Substitutions in a minibinder against NPC intracellular cholesterol transporter 2 homolog a

The target was NPC intracellular cholesterol transporter 2 homolog a, from Tetranychidae.

Target sequence: MIYLFLLLALINTSFAGEVNFDVCSDDLHGPTKVDVVGCEADDCTLYKGKDVTFEADFESPVDTDDLTIAVSARLFGVWQPWGKAPDKICGVNIECPLKKGQKYTYKFSTPILADYPSIRTRVKYNLKTPTGENIICFTFPVSIK

Starting binder sequence: NSPEEAAEFFRRMAAAYAANMNNDDDDDDFEFDNEQGEREMMRFGERFAEHMLPEQREPFLRFFRLMMERVKRKKQ

Predicted complex (target, then binder):
């Protein structure tokens, strides 16, 4: 028992880029793990002029043939849509269809543009079905430098 | 960046300002790192204003500056 806990602790500390996150609300689902390349658990600094890659592992709560994503940043006390929503997610960011109870990984890579302001904020990612059912919704803090 | 997106951003900012006029809500999820970050955020707001109708630019920038000052006061 103690030996297994020590192994799990070492495995967790070995995962470079895993970040702590919050689920958007009690009635929504979240991922099981979020990895952002180059980030620490509570210090996710993104640098202008570089790409950021992140992955979110999750168990799908629904069956769906397709999905959409909404990305927002916390600015002035409100969630503001951030960036352009991609036209195509299936076959690019995740393999579709999703089946309820199955595990998936959502992958995303985007440049951090030079004209982004240097701020500390929180980002929100919401995956939904085309009909608006929530798949996962989570937030985590970032610093842009 | 379109006039419709800029107008919606303005409406969301105005709603947030109205909701927080008495400073009862403490939101630690947004702050400037330093003076450079503050200037860069102001420039970001000015870029949004460039996509607005001419008559909306000054009202937007006035609200944007007020919101920035509120964030600065929270950083104590």

All structures, and all judgments of whether a substitution strengthened, weakened or preserved binding, were computed rather than measured.

The first design carried E5Q, which was predicted to make no real difference to affinity. Position 5, in the binder's first helix, made no steady contact with the target as either glutamate or glutamine, so removing its charge cost no direct interaction. Elsewhere, binder R47 came into contact with target D115, without evident benefit. The starting sequence remained the reference, the best design so far and the parent of the next.

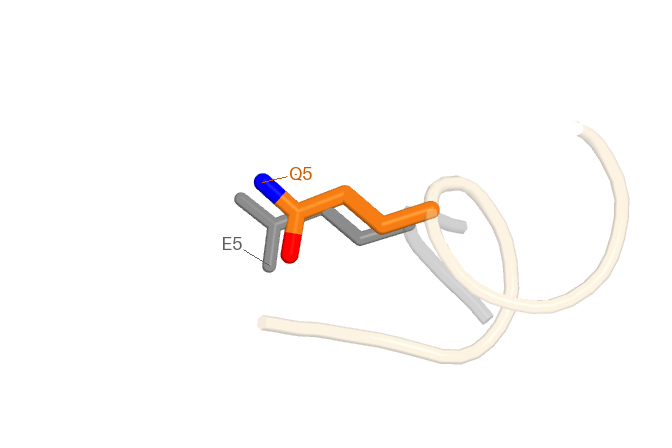
E5Q, with the old side chain in gray and the new one in orange; target residues, blue in these close-ups, are too distant to be drawn here. Only one of the repeated predictions is pictured each time, with dashes for its possible hydrogen bonds; the description keeps to bonds found in a majority of the models.

The sequence containing F30N + E31Y + E40D was predicted to bind more loosely than the reference. In the reference, the binder's loop residue F30 lay against target L75, F76 and I119, while its neighbor E31 formed a backbone-to-backbone hydrogen bond with target R120. Binder E40, in the second helix, made a salt bridge to target K48, rested on P117 and hydrogen-bonded to both the side chain and backbone of S118. The variant could not be placed reliably on the target, leaving its contacts unknown. A polar residue in a hydrophobic site and a shorter reach at position 40 were both plausible causes, but none of the substitutions could be singled out, and none was kept.

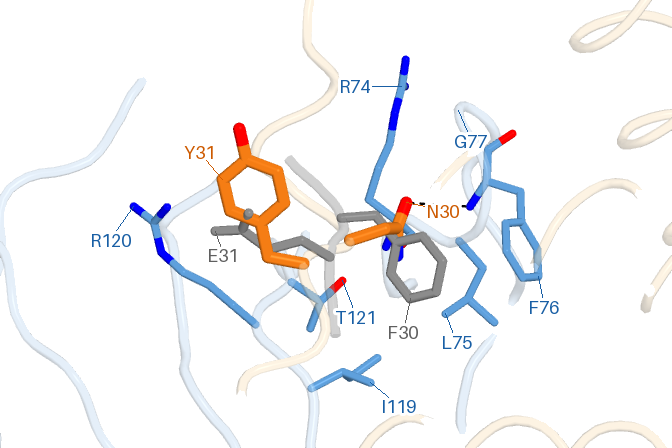
E31Y and F30N, with target R74, L75, F76, G77, I119, R120 and T121.

F30S + D33Y + E40N greatly destabilized the modelled complex. Binder D33, also in the loop, had only grazed the target around S118 to R120, I144 and K145, whereas F30 and E40 had been closely engaged. Serine offered little to cover the hydrophobic patch under position 30, and asparagine had neither the length nor the charge of E40. Either might have contributed, as might the bulky tyrosine, but no dependable binding geometry emerged to distinguish them. The reference was retained.

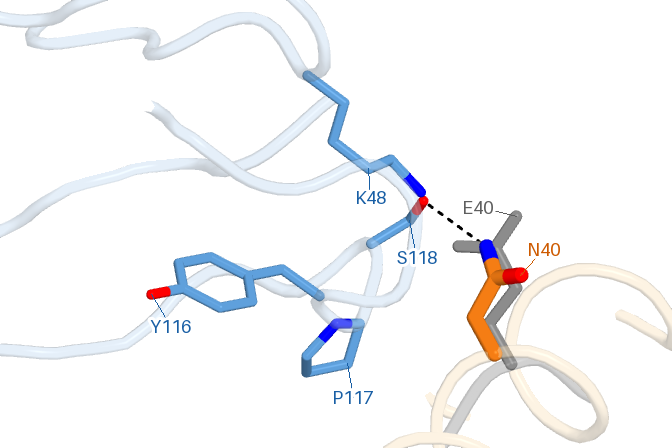
E40N, with target K48, Y116, P117 and S118.

For F64M, the prediction was a loss in affinity. Binder F64 sat in the third helix and, together with M67, M68 and V71, packed against target F76. Methionine kept the position hydrophobic, yet the variant's placement on the target was uncertain. This suggested that a flexible chain was a poor replacement for the flat ring beside F76, and the substitution was dropped.

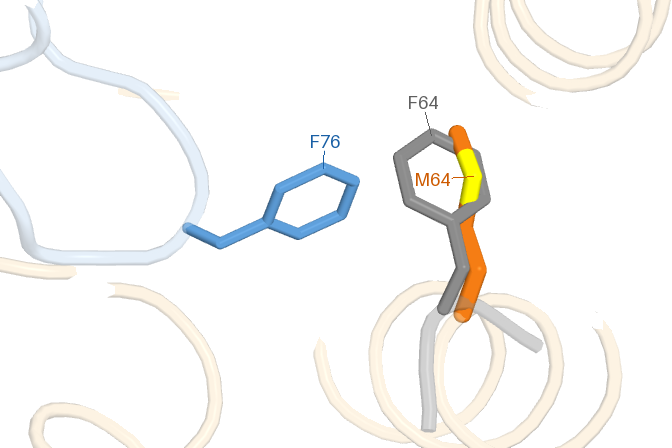
F64M, with target F76.

The design containing D27Y + D29E + E31I was expected to bind about as tightly as the reference, although its loop contacts were rearranged. Binder D27 had formed a salt bridge with target R74 and a hydrogen bond to the backbone of G77; Y27 instead lay against target F76. Binder D29 had contacted target R74 and held R122 through a salt bridge and a backbone hydrogen bond; E29 instead touched F76 and hydrogen-bonded to the backbones of F76 and G77. Binder I31 preserved the contact and backbone hydrogen bond with target R120, an interaction that needed no particular side chain, and binder M41 gained a contact with target I119. The new interactions may have offset the lost salt bridges, or those bridges may have contributed little. The reference did not change.

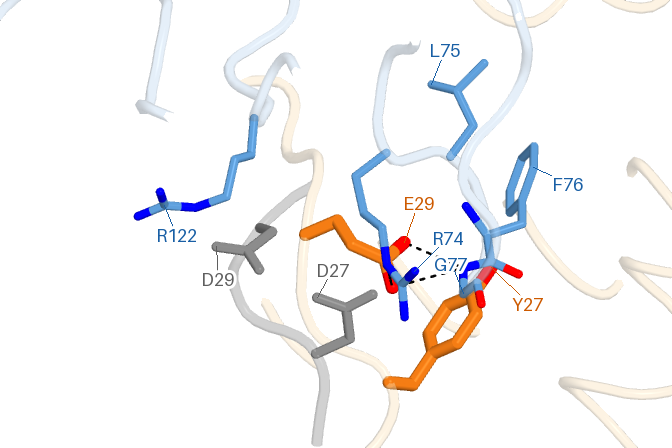
D29E and D27Y, with target R74, L75, F76, G77 and R122.

F64I was predicted to destabilize the complex severely. The contact between binder F64 and target F76 gave way to a model with no reliable binding position. Isoleucine, like methionine, was nonpolar but lacked a ring, and its branching next to the backbone may also have fitted the helix or the space around F76 poorly. Hydrophobicity alone appeared insufficient here, and the design was set aside.

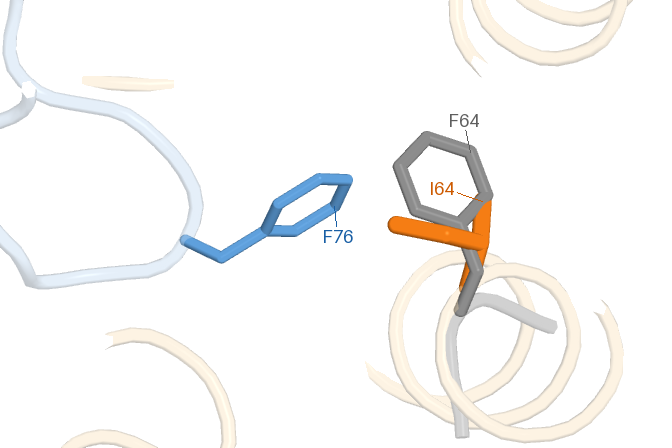
F64I, with target F76.

The computed result for F64H was a loss in affinity, again without a trustworthy arrangement on the target. Histidine supplied a flat ring, but a smaller and more polar one than phenylalanine. Taken together, the replacements at binder position 64 suggested that packing against target F76 called for a side chain that was both aromatic and nonpolar. F64 was retained.

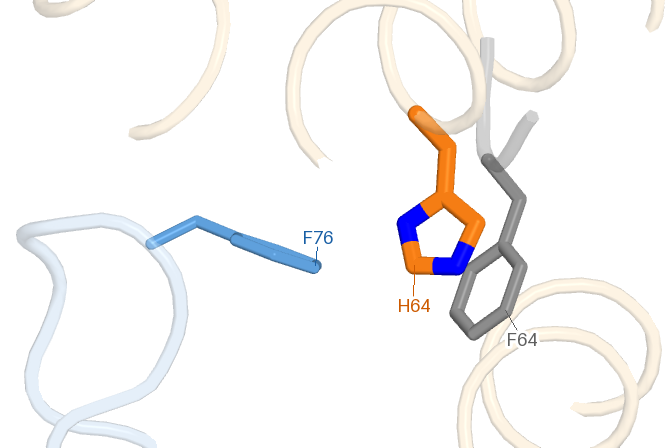
F64H, with target F76.

The sequence containing R12L bound with essentially unchanged tightness in the prediction. In the binder's first helix, R12 had rested against target P81, whereas L12 contacted target V78. The arginine had made no salt bridge to the target, so the change appeared to trade one modest packing contact for another. It was not carried forward.

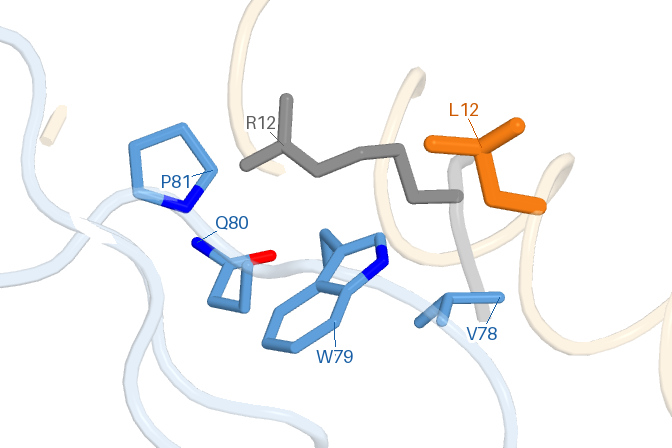
R12L, with target V78, W79, Q80 and P81.

E40Q left the predicted stability of the complex about the same. Binder Q40 replaced the salt bridge to target K48 with a hydrogen bond, and preserved both the packing against P117 and the hydrogen bonds to S118. In the binder loop, D33 gained a contact with target S118, while D29 lost its contact with R74 and its backbone hydrogen bond to R122. Because glutamine matches glutamate in length, the result suggested that reach and hydrogen bonding mattered more at position 40 than a negative charge. The reference kept E40.

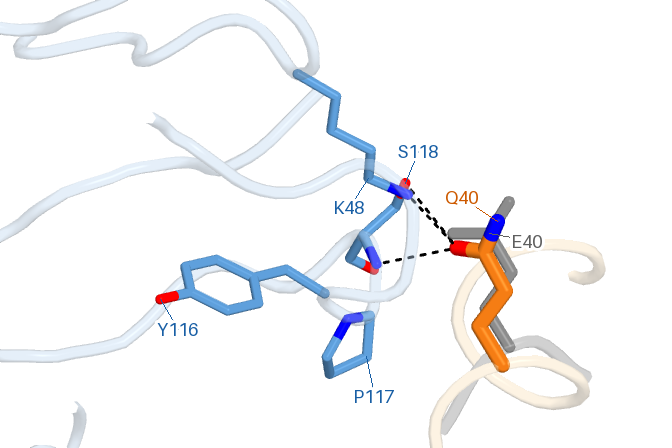
E40Q, with target K48, Y116, P117 and S118.

F30K was computed to lower affinity. The binder's phenylalanine had covered target L75, F76 and I119, and the lysine variant could not be positioned with confidence. Lysine would have brought a positive charge to a nonpolar patch flanked by target R74 and R120, a likely reason for the loss. This single substitution showed that position 30 was sensitive in its own right, and it was discarded.

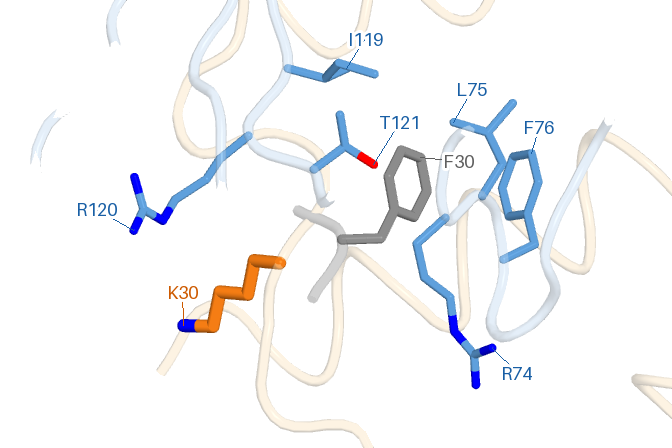
F30K, laid onto the earlier design's pose, with target R74, L75, F76, I119, R120 and T121.

The design containing F30R + E40A + M67Q was predicted to bind far more loosely. It placed a charge where binder F30 had met the hydrophobic patch, removed the group through which binder E40 had engaged target K48 and S118, and put a polar amide where binder M67 had contacted target F76. No reliable complex was obtained. Each change was chemically unpromising, but their shares of the loss could not be separated, and the reference stood.

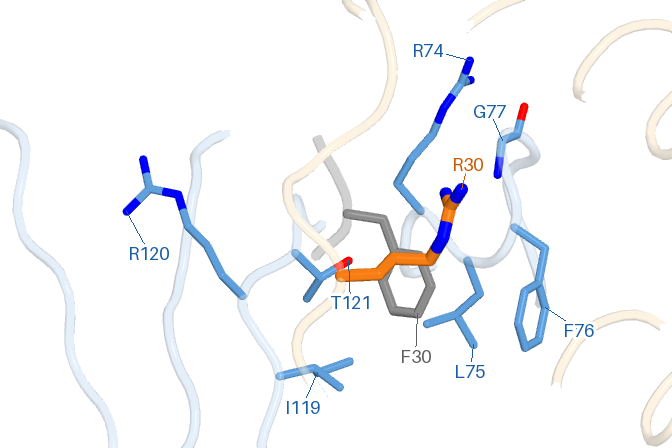
F30R, with target R74, L75, F76, G77, I119, R120 and T121.

E40M destabilized the modelled complex, and the binder's placement became uncertain. Methionine had roughly the reach of glutamate but no comparable polar end to offer target K48 and S118. Set beside the tolerated glutamine, this implied that binder position 40 depended on hydrogen bonding as well as length. The substitution was not kept.

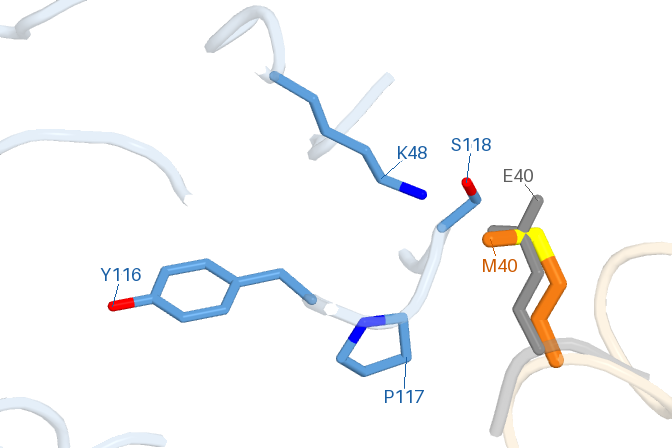
E40M, with target K48, Y116, P117 and S118.

For E40R, the calculation indicated a large loss in affinity, and no well-defined complex was found. Arginine would have put a longer, positively charged side chain where binder E40 had paired with target K48, and its end group could donate hydrogen bonds but not accept them. Repulsion and crowding could explain why it fared worse than methionine. E40 stayed in place.

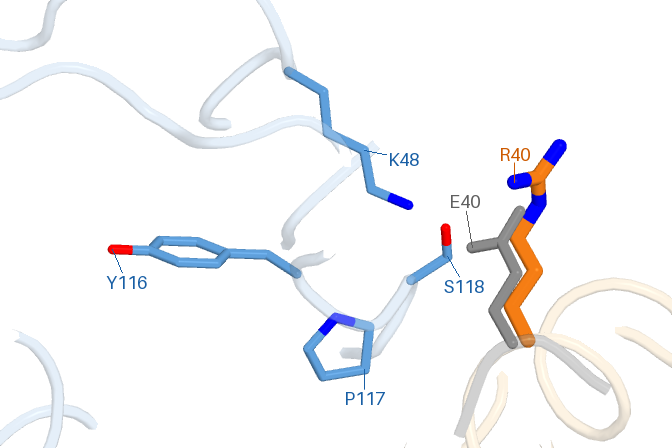
E40R, with target K48, Y116, P117 and S118.

The sequence containing M67A was expected to bind more loosely. Binder M67 had been one of the third-helix residues gathered around target F76, and the alanine variant had no dependable position on the target. Since alanine is well suited to helices, lost hydrophobic packing was a more likely explanation than a weakened helix. The design was not pursued.

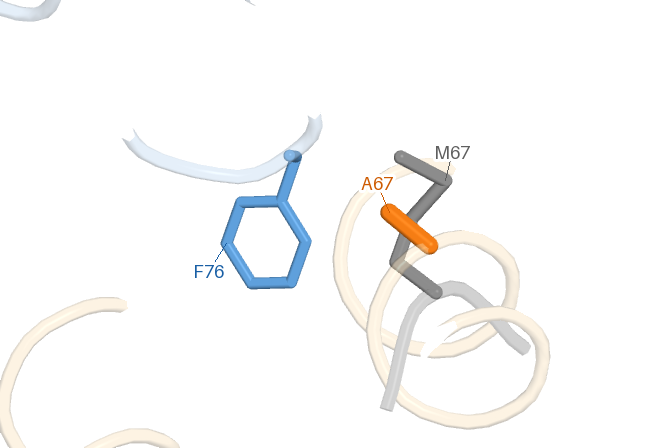
M67A, with target F76.

F30M stabilized the predicted complex. Binder M30 contacted the same target residues as the phenylalanine, L75, F76 and I119, but its surroundings shifted. Binder F32 and M41 both gained contacts with target I119, and binder D29 formed a hydrogen bond to the backbone of target G77. Meanwhile, D27 lost its salt bridge to target R74, and D29 lost its contact with R74 and its backbone hydrogen bond to R122. A flexible side chain that, unlike lysine, remained nonpolar may have let the loop settle more closely around I119. This design became the reference.

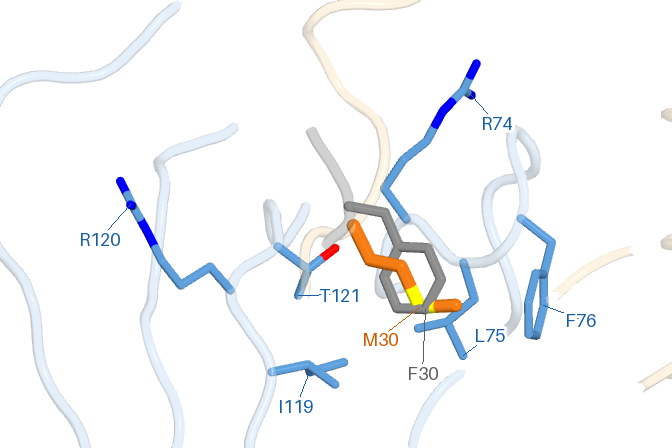
F30M, with target R74, L75, F76, I119, R120 and T121.

The prediction for N1M + E5Q + A16V was a gain in affinity over the new reference. At the binder's N terminus, N1 had made no steady contact and M1 only brushed target Q80, while position 5 stayed clear of the target. In the first helix, A16 had touched target V78, whereas V16 lay against G77. Binder F9 gained contacts with target L75 and V78, and binder F44 gained one with L75, consistent with closer hydrophobic packing along this part of the target. E5Q had been neutral alone in the starting sequence, which pointed tentatively to the other substitutions, but neither was isolated. All three were carried into the reference.

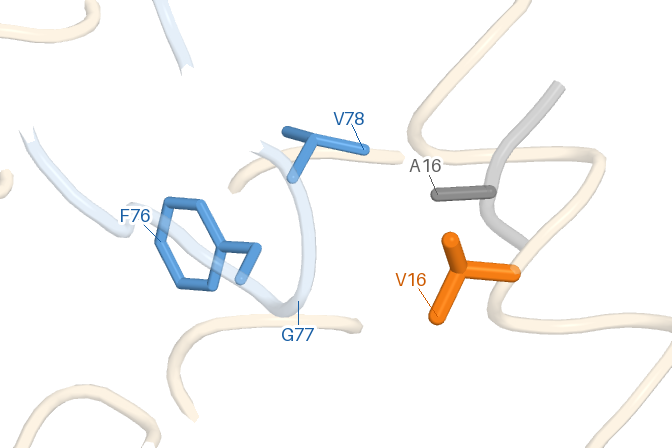
A16V, with target F76, G77 and V78.

The design containing F44W was predicted to bind more tightly than that reference. In the binder's second helix, both F44 and W44 contacted target L75, W82 and P117, so the identity of the partners did not explain the gain. The larger indole ring may have covered the same nonpolar surface more completely. The design was adopted as the reference.

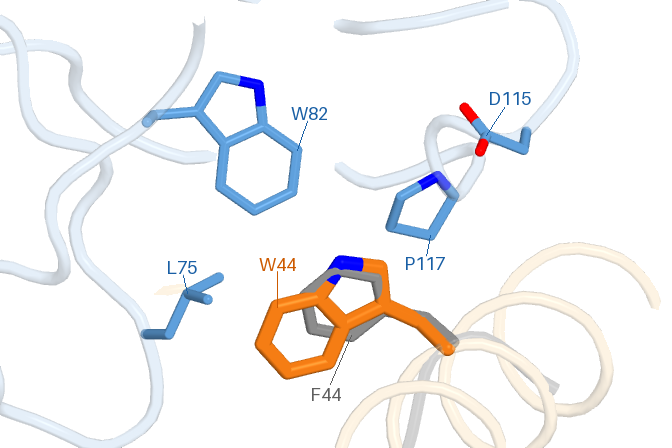
F44W, with target L75, W82, D115 and P117.

L66K left the modelled complex about as stable as before. Although binder position 66 lay in the third helix next to M67, neither leucine nor lysine made steady contact with the target. The charge was presumably tolerated because it pointed away from the interface. The reference was unchanged.

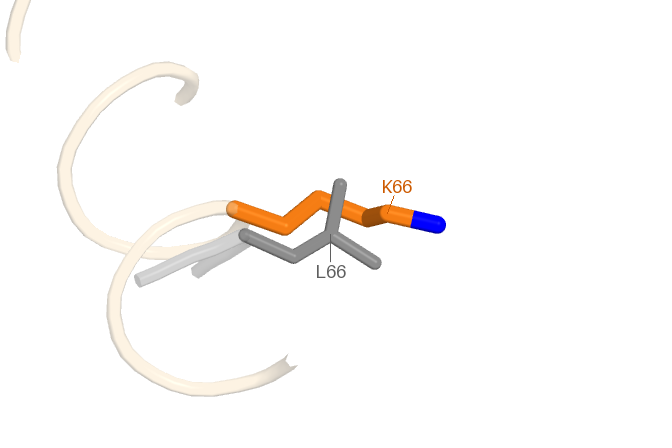
L66K, with no target residue close enough to be drawn.

A15E was computed to make no appreciable difference to affinity. Binder position 15, in the first helix, had no lasting contact with the target before or after the change, so the added carboxylate found no partner there. The substitution was not retained.

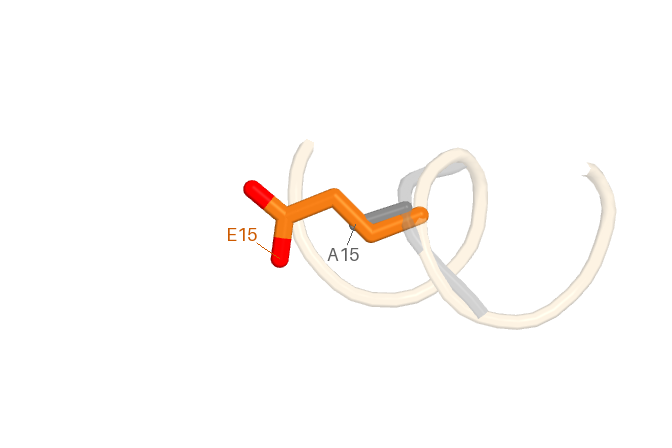
A15E, with no target residue close enough to be drawn.

The best design overall carried N1M + E5Q + A16V + F30M + F44W. It was predicted to bind far better than the starting sequence, and its interface was modelled with confidence.

Final binder sequence: MSPEQAAEFFRRMAAVYAANMNNDDDDDDMEFDNEQGEREMMRWGERFAEHMLPEQREPFLRFFRLMMERVKRKKQ

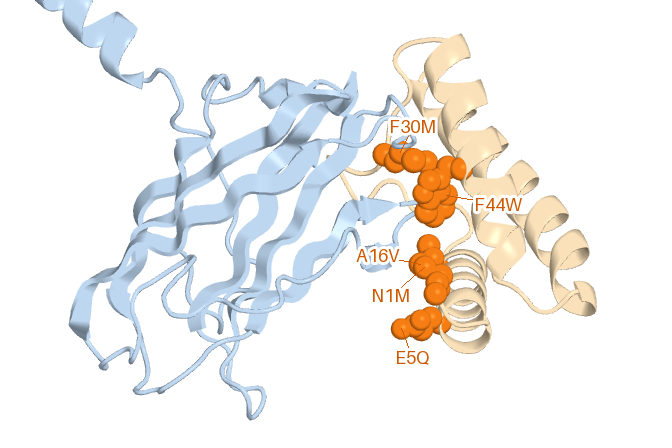
The whole final complex, with the target in pale blue, the binder in pale orange and the side chains that differ from the start as orange spheres.

Overall, the predictions favored a binder that surrounded target F76 and the adjoining nonpolar surface with well-fitted hydrophobic side chains. In the final model, binder M13, M30, M41, F64, M67, M68 and V71 all met F76. Phenylalanine was preferred at position 64 over methionine, isoleucine and histidine, and methionine at position 67 over alanine. Position 30, against target F76 and I119, favored the flexible, nonpolar methionine, while position 44 favored the large ring of tryptophan against target L75, W82 and P117. Binder F9 and V16 extended the packing along target L75, G77, V78 and Q80, although their separate contributions were not established.

The clearest polar preference was at binder position 40, where glutamate or glutamine could reach target K48 and S118. The acidic loop appeared more adaptable: the final model paired binder D26 with target R74 and D28 with R122, in place of the starting salt bridges, and kept the backbone hydrogen bond from E31 to R120. Binder positions 5, 12, 15 and 66 tolerated the substitutions tried. The predictions argued against a positive charge at position 30 or 40, a nonpolar side chain at position 40, and removal of the ring at position 64 or the hydrophobic bulk at position 67.